Editing a nanobody against a Phycicoccus ATP-dependent DNA ligase

The surface that the nanobody covered was made of several strands and the loops adjoining them. The strands offered leucine, valine and alanine side chains, while the loops added charged and polar groups, including a stretch of accessible backbone. The surface belonged to an ATP-dependent DNA ligase from an unclassified Phycicoccus, and the sequence used may be only one domain of it. All structures and binding effects described here came from computation, and none was measured.

Target sequence: MSVEQGSGRPVFVLHEHDKPQHHFDLRLEEDGVLRSWAVPRGLPTSPAKDRLAVPVDDHALDHATYEDETKSIADAGWWELEDRNDRRTVFVLHGRRGARRYALVSTEQGALLHLLKDQPHT

Starting nanobody (VHH): QVQLVESGGGLVQAGGSLRLSCAASGSISDDSAMGWYRQAPGKQRELVAAIFSGIGPKYADSVKGRFTISRDNAKNTVYLQMNSLKPGDTAVYYCNLRYFEQISSPEYWGQGTQVTVSS

Predicted complex (target, then binder):
Amino acid sequence: MSVEQGSGRPVFVLHEHDKPQHHFDLRLEEDGVLRSWAVPRGLPTSPAKDRLAVPVDDHALDHATYEDETKSIADAGWWELEDRNDRRTVFVLHGRRGARRYALVSTEQGALLHLLKDQPHT
Amino acid sequence: QVQLVESGGGLVQAGGSLRLSCAASGSISDDSAMGWYRQAPGKQRELVAAIFSGIGPKYADSVKGRFTISRDNAKNTVYLQMNSLKPGDTAVYYCNLRYFEQISSPEYWGQGTQVTVSS
């Protein structure tokens, strides 16, 4: 039974790591790779408090399903771009528990990952 | 409130080394970066190196392989080891602390320390 090529939607994965320290990595498929950020405290849960996101090396697409003894998938699904300029990327993650809208806001050192107040209805 | 105190600048010949220190007073929360910027006369200030809580460091391309940033958590101090110095590294070096909890979160700067590399 084939299910390939039916989607075309870019994937995302949120990896959770236990070592060397507990942290998360957010990975978004774009241009044939997984664009990746280290997010030490995970995705924001409130529009009032952002999270640090530090760009890290891209990963190959097959890493989106990778797990081992110290790395697990905390969330996965697909994502869509809503808006982008030189400093800000607004996107929606369609994860295991529904859709959530975020922004990455760049600074010289890293980015703020922000949960927007205005969320998708579904 | 956080205060940043820099030290270790000076005059050095090309090829030499210097170690800058930045001691932070007060409590530093998670989700922060400490680091070093530099500014030469007539140039814009540029990021040199940054170190994050729980993540490996980040460097400007012009200093990779020559400079190393490190952190002593017990002393709340960040160091910049500068090796193989070149005249182009001449600048005032500033310590910086930035929080990432909101875009409006405070950012702190040291007074600057001069590094001069003679040919």
């Amino acid at each position: 039974m084939s299910v390939e090529q039916g989607s075309g939607r870019p994937v995302f994965v949120l990896h959770e790591h236990d070592k060397p320290q507990h942290h998360f990595d957010l990975r978004l498929e774009e241009d044939g790779v997984l664009r990746s950020w280290a997010v030490p405290r995970g995705l924001p849960t409130s529009p009032a408090k952002d999270r640090l996101a530090v760009p890290v090396d891209d990963h190959a697409l097959d890493h989106a399903t990778y797990e081992d003894e110290t790395k697990s998938i905390a969330d996965a699904g697909w994502w869509e771009l809503e808006d982008r300029n030189d400093r800000r990327t607004v996107f929606v993650l369609h994860g295991r528990r529904g859709a959530r809208r975020y922004a990455l806001v760049s600074t010289e050192q890293g980015a703020l990952l922000h949960l927007l107040k205005d969320q998708p209805h579904t | 409130q956080v205060q940043l105190v820099e030290s270790g600048g000076g005059l050095v010949q090309a090829g030499g080394s210097l170690r800058l220190s930045c001691a932070a007073s007060g409590s530093i929360s998670d989700d922060s970066a400490m680091g070093w910027y530099r500014q030469a006369p007539g140039k814009q200030r540029e990021l040199v190196a940054a170190i994050f809580s729980g993540i490996g460091p980040k460097y400007a391309d012009s200093v990779k392989g020559r400079f190393t940033i490190s952190r002593d958590n017990a002393k709340n101090t960040v160091y910049l080891q500068m090796n193989s110095l070149k005249p182009g590294d001449t600048a005032v070096y500033y310590c910086n602390l930035r929080y990432f909890e909101q875009i409006s979160s405070p950012e702190y700067w040291g007074q600057g320390t001069q590094v001069t590399v003679s040919s």

Residues were numbered sequentially along each chain, without an antibody numbering scheme. Every edit was made in the binder, and each design was compared with the template, meaning the best design up to that point.

The first design carried F52Y in CDR2, where the phenylalanine had rested against the target's L52, V54 and Q109. Computed binding went up, and this design became the template. The tyrosine still lay against V54 and Q109 and added a hydrogen bond to the Q109 backbone, while the binder's Y37 and F100 also closed in on Q109. The hydroxyl probably helped by anchoring the ring at the polar edge of a nonpolar patch.

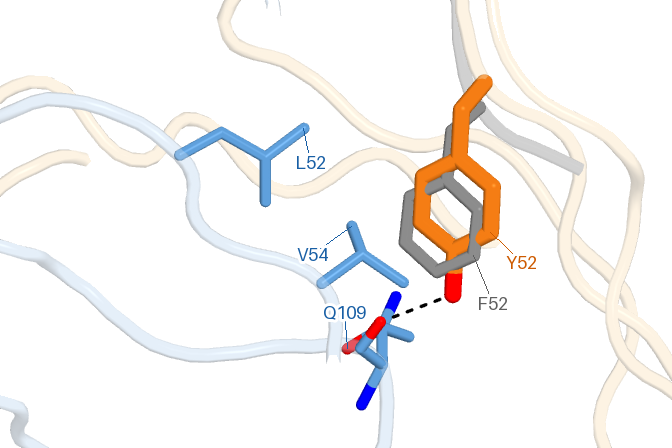
F52Y beside target L52, V54 and Q109, with the old side chain in gray, the new one in orange and target residues in blue. Throughout, dashed lines are the polar contacts of just the one model drawn; the text follows the consensus of the predictions, so the two can differ.

F100R changed a CDR3 ring that had lain across the target's L52, Q109, G110, A111 and L112. Computed binding fell sharply. The variant could not be placed reliably on the target, so there were no new contacts to read. A flexible, charged side chain was presumably a poor match for this mostly nonpolar spot.

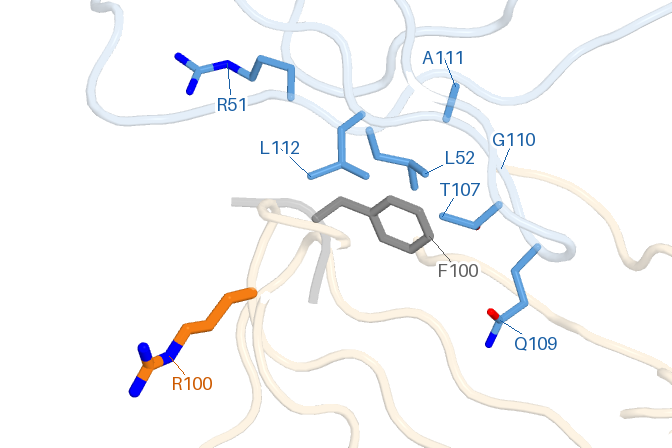
F100R, laid onto the earlier design's pose, with target L52, G110, A111 and L112.

S53G/F100Y paired an edit to a CDR2 serine, which had only grazed the target's Q21 and P40, with an edit to that same CDR3 ring. Computed binding dropped steeply, and the position of the complex was uncertain. The added hydroxyl may have lacked room or a partner, or glycine may have loosened CDR2; the two effects could not be separated.

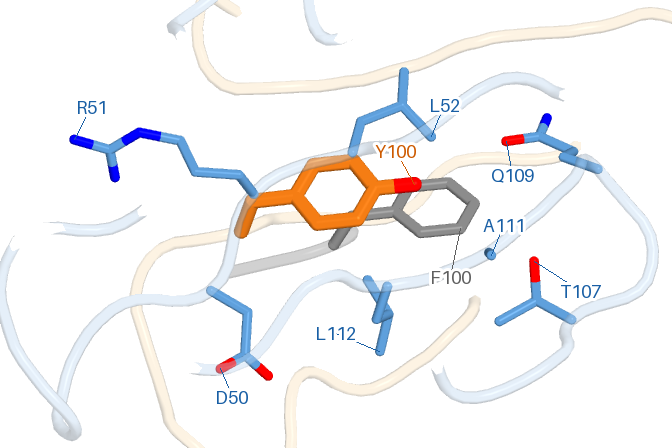
F100Y near target L52, Q109, A111 and L112.

In CDR3, R98S replaced an arginine that had leaned on the target's T107 and Q109. The result was a large fall in computed binding, with no dependable model of the complex. Serine likely could not reproduce the long reach and polar tip that arginine brought to this target loop.

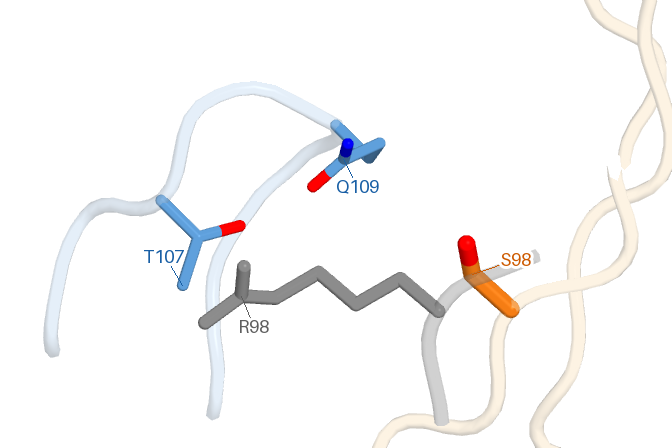
R98S with target T107 and Q109.

N96E altered the base of CDR3, where the asparagine had formed a hydrogen bond with the target's Q109. Computed binding went down. Glutamate also bonded to Q109, so the contacts alone did not explain the loss. Its extra length, or its negative charge near the target's E108, may have been the cost.

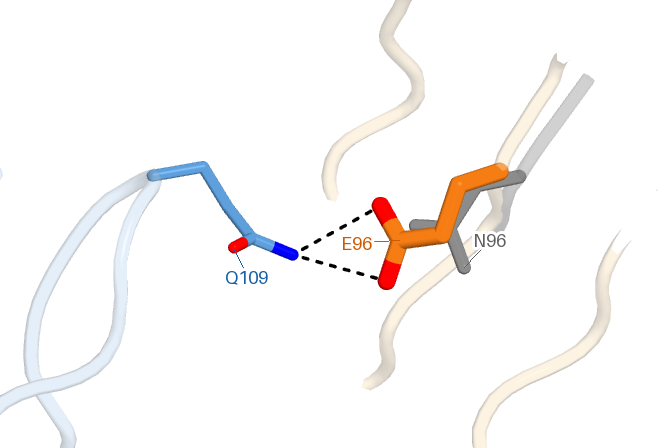
N96E with target Q109.

N96R put the opposite charge in place of that Q109-bonded asparagine. Computed binding went down a long way. Arginine made a salt bridge with the target's E108 and pressed against Q109, but the binder's Y37 lost its hydrogen bond to Q109, its L47 lost contact there, and its D31 came away from target R41. The bulky side chain seemed to disturb more than the salt bridge repaid. Both edits suggested that this position suited a compact, neutral residue.

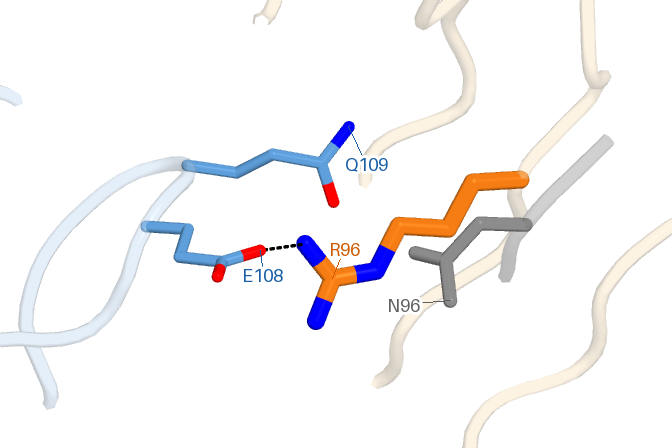
N96R with target E108 and Q109.

D31E lengthened a CDR1 aspartate that had sat against the target's R41 and R51. Computed binding was essentially unchanged, and the template stayed. Glutamate kept those contacts, adding a salt bridge to R41 and a hydrogen bond to the target's L52 backbone. The price of ordering a longer side chain may have offset these gains.

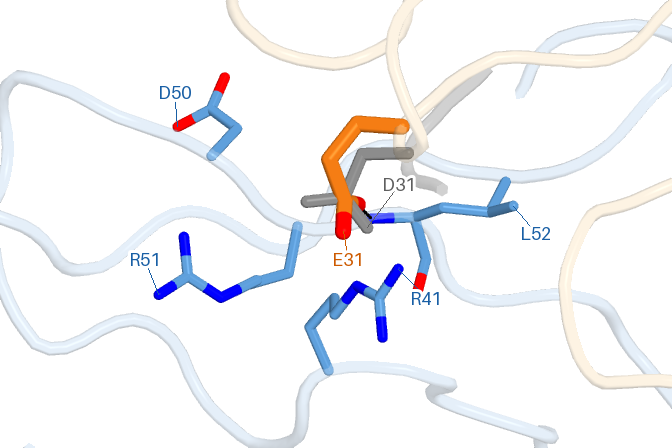
D31E among target R41, D50, R51 and L52.

D31I/K58T changed the same aspartate beside R41 and R51, together with a CDR2 lysine that had lightly brushed the target's V54 and E108. This pair brought computed binding down. Isoleucine made only faint contact with R41, as did threonine with V54. A branched hydrocarbon unable to form side-chain hydrogen bonds plausibly suited the polar surroundings of position 31 poorly, although K58T could have contributed.

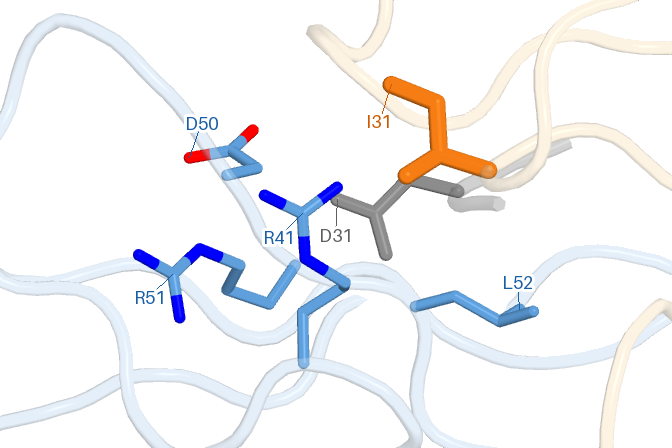
D31I among target R41, D50, R51 and L52.

Next door in CDR1, D30E replaced an aspartate that had lain against the target's R41 and formed a salt bridge with it. Computed binding held level, and the edit was not kept. Glutamate made the same interactions, suggesting that the mobile arginine could meet an acid of either length.

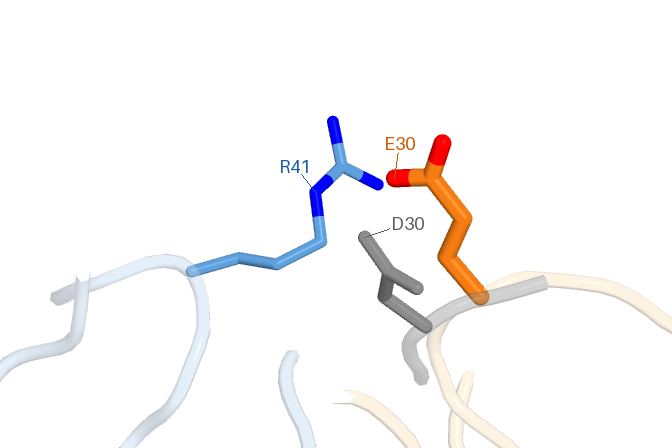
D30E with target R41.

E101D shortened a CDR3 residue whose backbone had been hydrogen-bonded to the backbone of the target's D50. Computed binding rose, and the template now held F52Y/E101D. The backbone bond persisted and no new contact accounted for the gain. The shorter acid may have steadied the loop or sat better among the nearby charges.

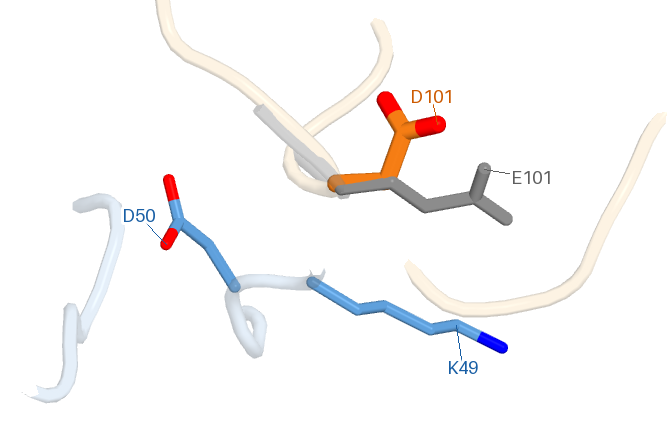
E101D with target K49 and D50.

Y52D/N96S edited both sides of the target's Q109. The tyrosine had bonded to its backbone and covered target L52 and V54, while the asparagine had also bonded to Q109. A steep decline in computed binding followed, and no trustworthy binding arrangement emerged. Putting a charge by the nonpolar patch and shortening a hydrogen-bond partner were both plausible causes, but neither edit was tested alone.

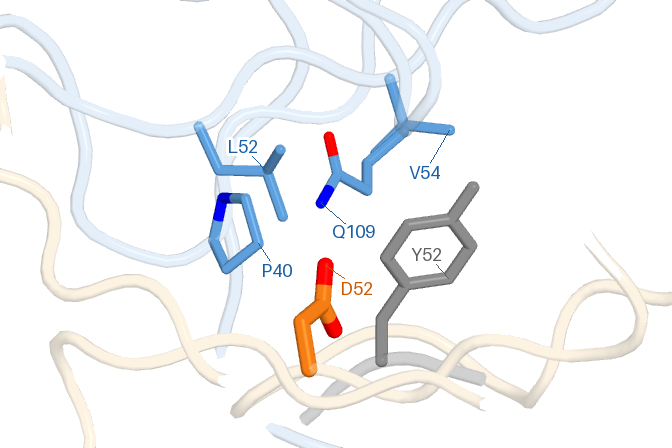
Y52D near target P40, L52, V54 and Q109.

F100M exchanged the ring lying on the target's L52 and Q109 through L112 for a flexible nonpolar chain. Computed binding went down heavily, leaving the binder's placement unresolved. Hydrophobic character alone was evidently insufficient. Taken with the arginine result, this suggested that the site depended on the flat, rigid shape of phenylalanine.

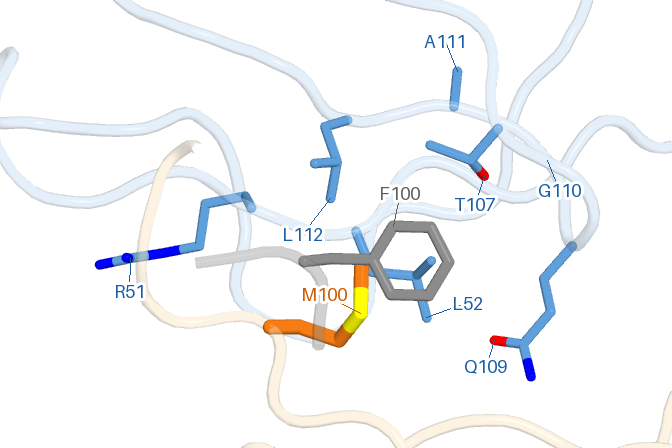
F100M with target L52, G110, A111 and L112.

Y52W enlarged the CDR2 ring that had touched the target's L52, V54 and Q109 and bonded to the Q109 backbone. Computed binding declined. Tryptophan preserved all of these interactions, but the binder's Y37 and L47 no longer packed against Q109. The larger ring may have nudged that target residue away from the framework.

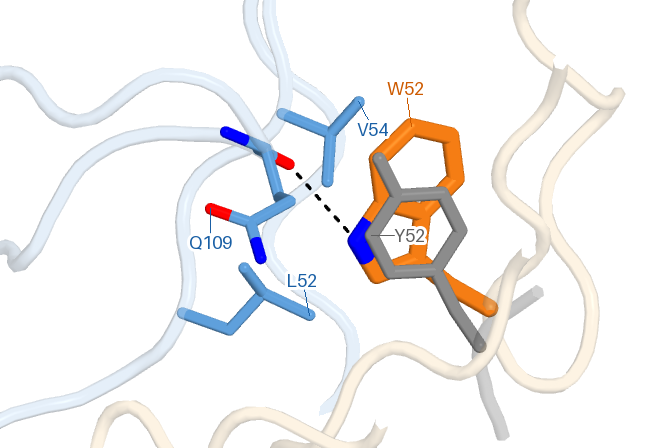
Y52W with target L52, V54 and Q109.

Y52S instead put a small side chain in place of the tyrosine spanning the target's L52, V54 and Q109. Down went computed binding here too. Serine scarcely reached L52 and V54, and the binder's Y37 and L47 lost their packing on Q109, although its K58 gained a hydrogen bond to the target's E108 backbone. A hydroxyl apparently needed the ring to carry it into place and cover the nonpolar patch.

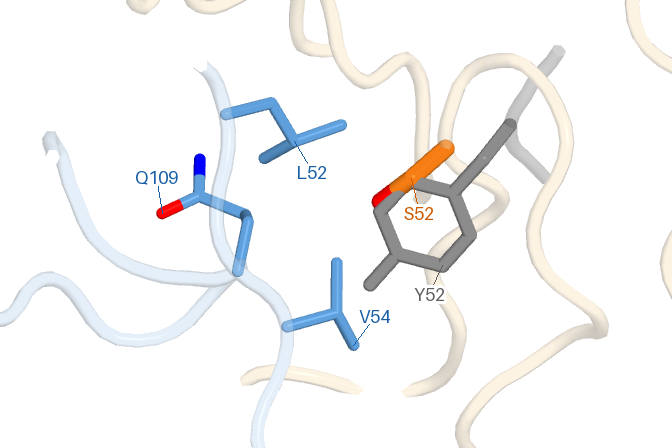
Y52S with target L52, V54 and Q109.

D31N removed the charge from the CDR1 aspartate, which in this template had contacted the target's R41, R51 and L52. Computed binding went up, and D31N joined the template. Asparagine stayed against R41 and formed hydrogen bonds to the backbone of target D50 and L52, while the binder's D101 gained contact with target K49. An amide can donate hydrogen bonds to backbone carbonyls, which a charged carboxylate cannot, and this may explain why it outdid both acids.

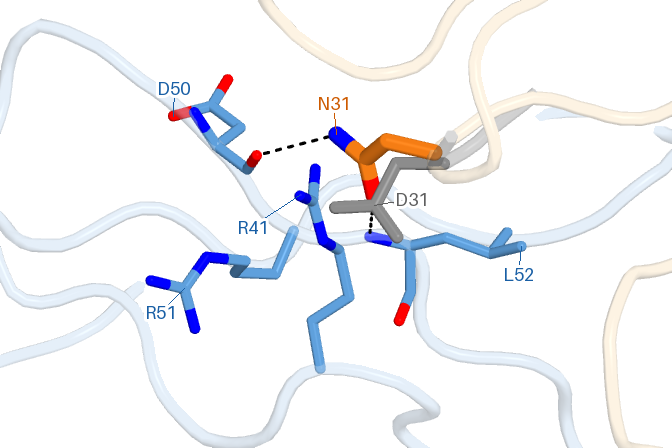
D31N among target R41, D50, R51 and L52.

S105A changed a CDR3 serine that had made no lasting contact with the target. Computed binding stayed about where it was, so the template was retained. Alanine also stayed clear of the target. Elsewhere, the binder's N31 gained contact with target R51 and its Q102 lost a bond to the target's A48 backbone. The hydroxyl at position 105 seemed to matter little.

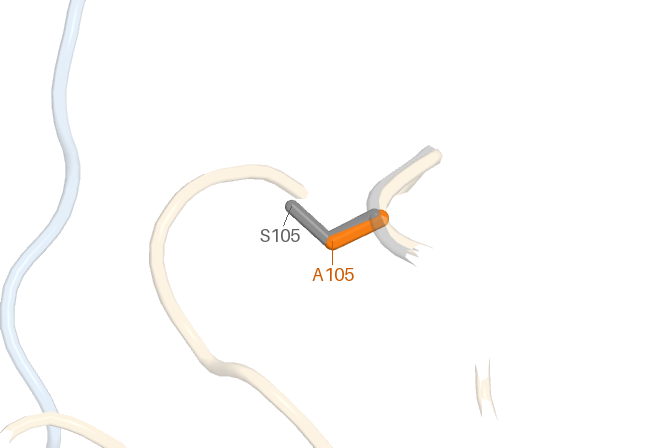
S105A, with no target residue close enough to be drawn.

R98I substituted a branched nonpolar residue for the arginine resting on the target's T107 and Q109. Computed binding suffered a large drop, and the complex could not be modelled with confidence. Since neither serine nor isoleucine had stood in for it, arginine probably contributed through its length and polar end together.

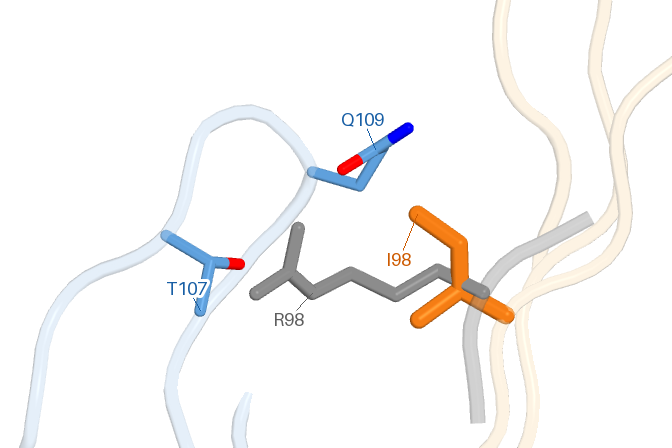
R98I with target T107 and Q109.

Q102T/I103Y changed adjacent CDR3 residues. The glutamine had bonded to the target's A48 backbone, and the isoleucine had only skimmed target D50, V105 and L112. Computed binding increased, and both edits entered the template. Threonine touched D50 and L112 lightly, whereas tyrosine settled against V105, L112 and H114 and bonded to D50 through its backbone. Elsewhere, binder D30, N31 and Y37 gained contacts with target P40, R51 and E108, respectively, while binder I55, F100 and D101 lost theirs with H23, Q109 and K49. Fuller coverage of the strand surface by the ring was a plausible reason, but the gain could be credited only to the pair.

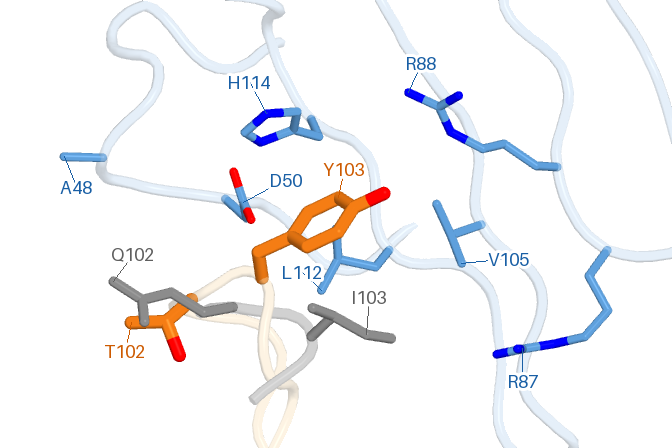
Q102T/I103Y near target A48, D50, V105, L112 and H114.

That design, carrying D31N/F52Y/E101D/Q102T/I103Y, was the best overall. Its computed binding was far above that of the starting nanobody, and its interface was predicted with confidence.

Final nanobody: QVQLVESGGGLVQAGGSLRLSCAASGSISDNSAMGWYRQAPGKQRELVAAIYSGIGPKYADSVKGRFTISRDNAKNTVYLQMNSLKPGDTAVYYCNLRYFDTYSSPEYWGQGTQVTVSS

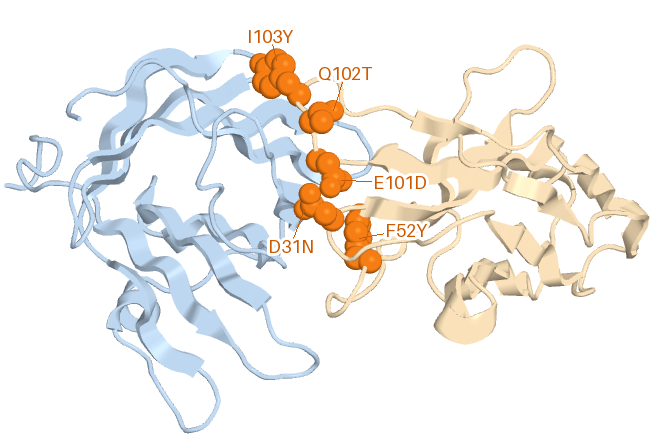
The final complex, with the target in pale blue, the binder in pale orange and side chains that differ from the start as orange spheres.

For this target, the predictions favored rings of well-matched size on the nonpolar surface. Binder position 100 needed phenylalanine over target L52 and G110 through L112. Position 52 did best with tyrosine, which covered V54 and reached the Q109 backbone. Tyrosine at 103, paired with threonine at 102, extended coverage to V105 and H114. The binder's I55, never edited, covered target A38, P40 and V54.

The predictions also favored keeping the polar network around target Q109, which in the final model was hydrogen-bonded to binder Y37, Y52, N96, R98 and E107. Within it, position 96 preferred its compact amide and position 98 its long arginine. Near target R41 and the D50 to L52 backbone, the favored binder residues were an acid of either length at 30, asparagine at 31 and aspartate at 101, with D30 and D101 both forming salt bridges to R41 in the final model.

The edits to avoid, by these predictions, were replacing binder F100 or R98, putting a longer charged residue at 96, and making position 52 much smaller or larger than tyrosine. A new salt bridge was not enough to raise computed binding at either 31 or 96, so any added contact had to be weighed against its effect on the neighboring ones.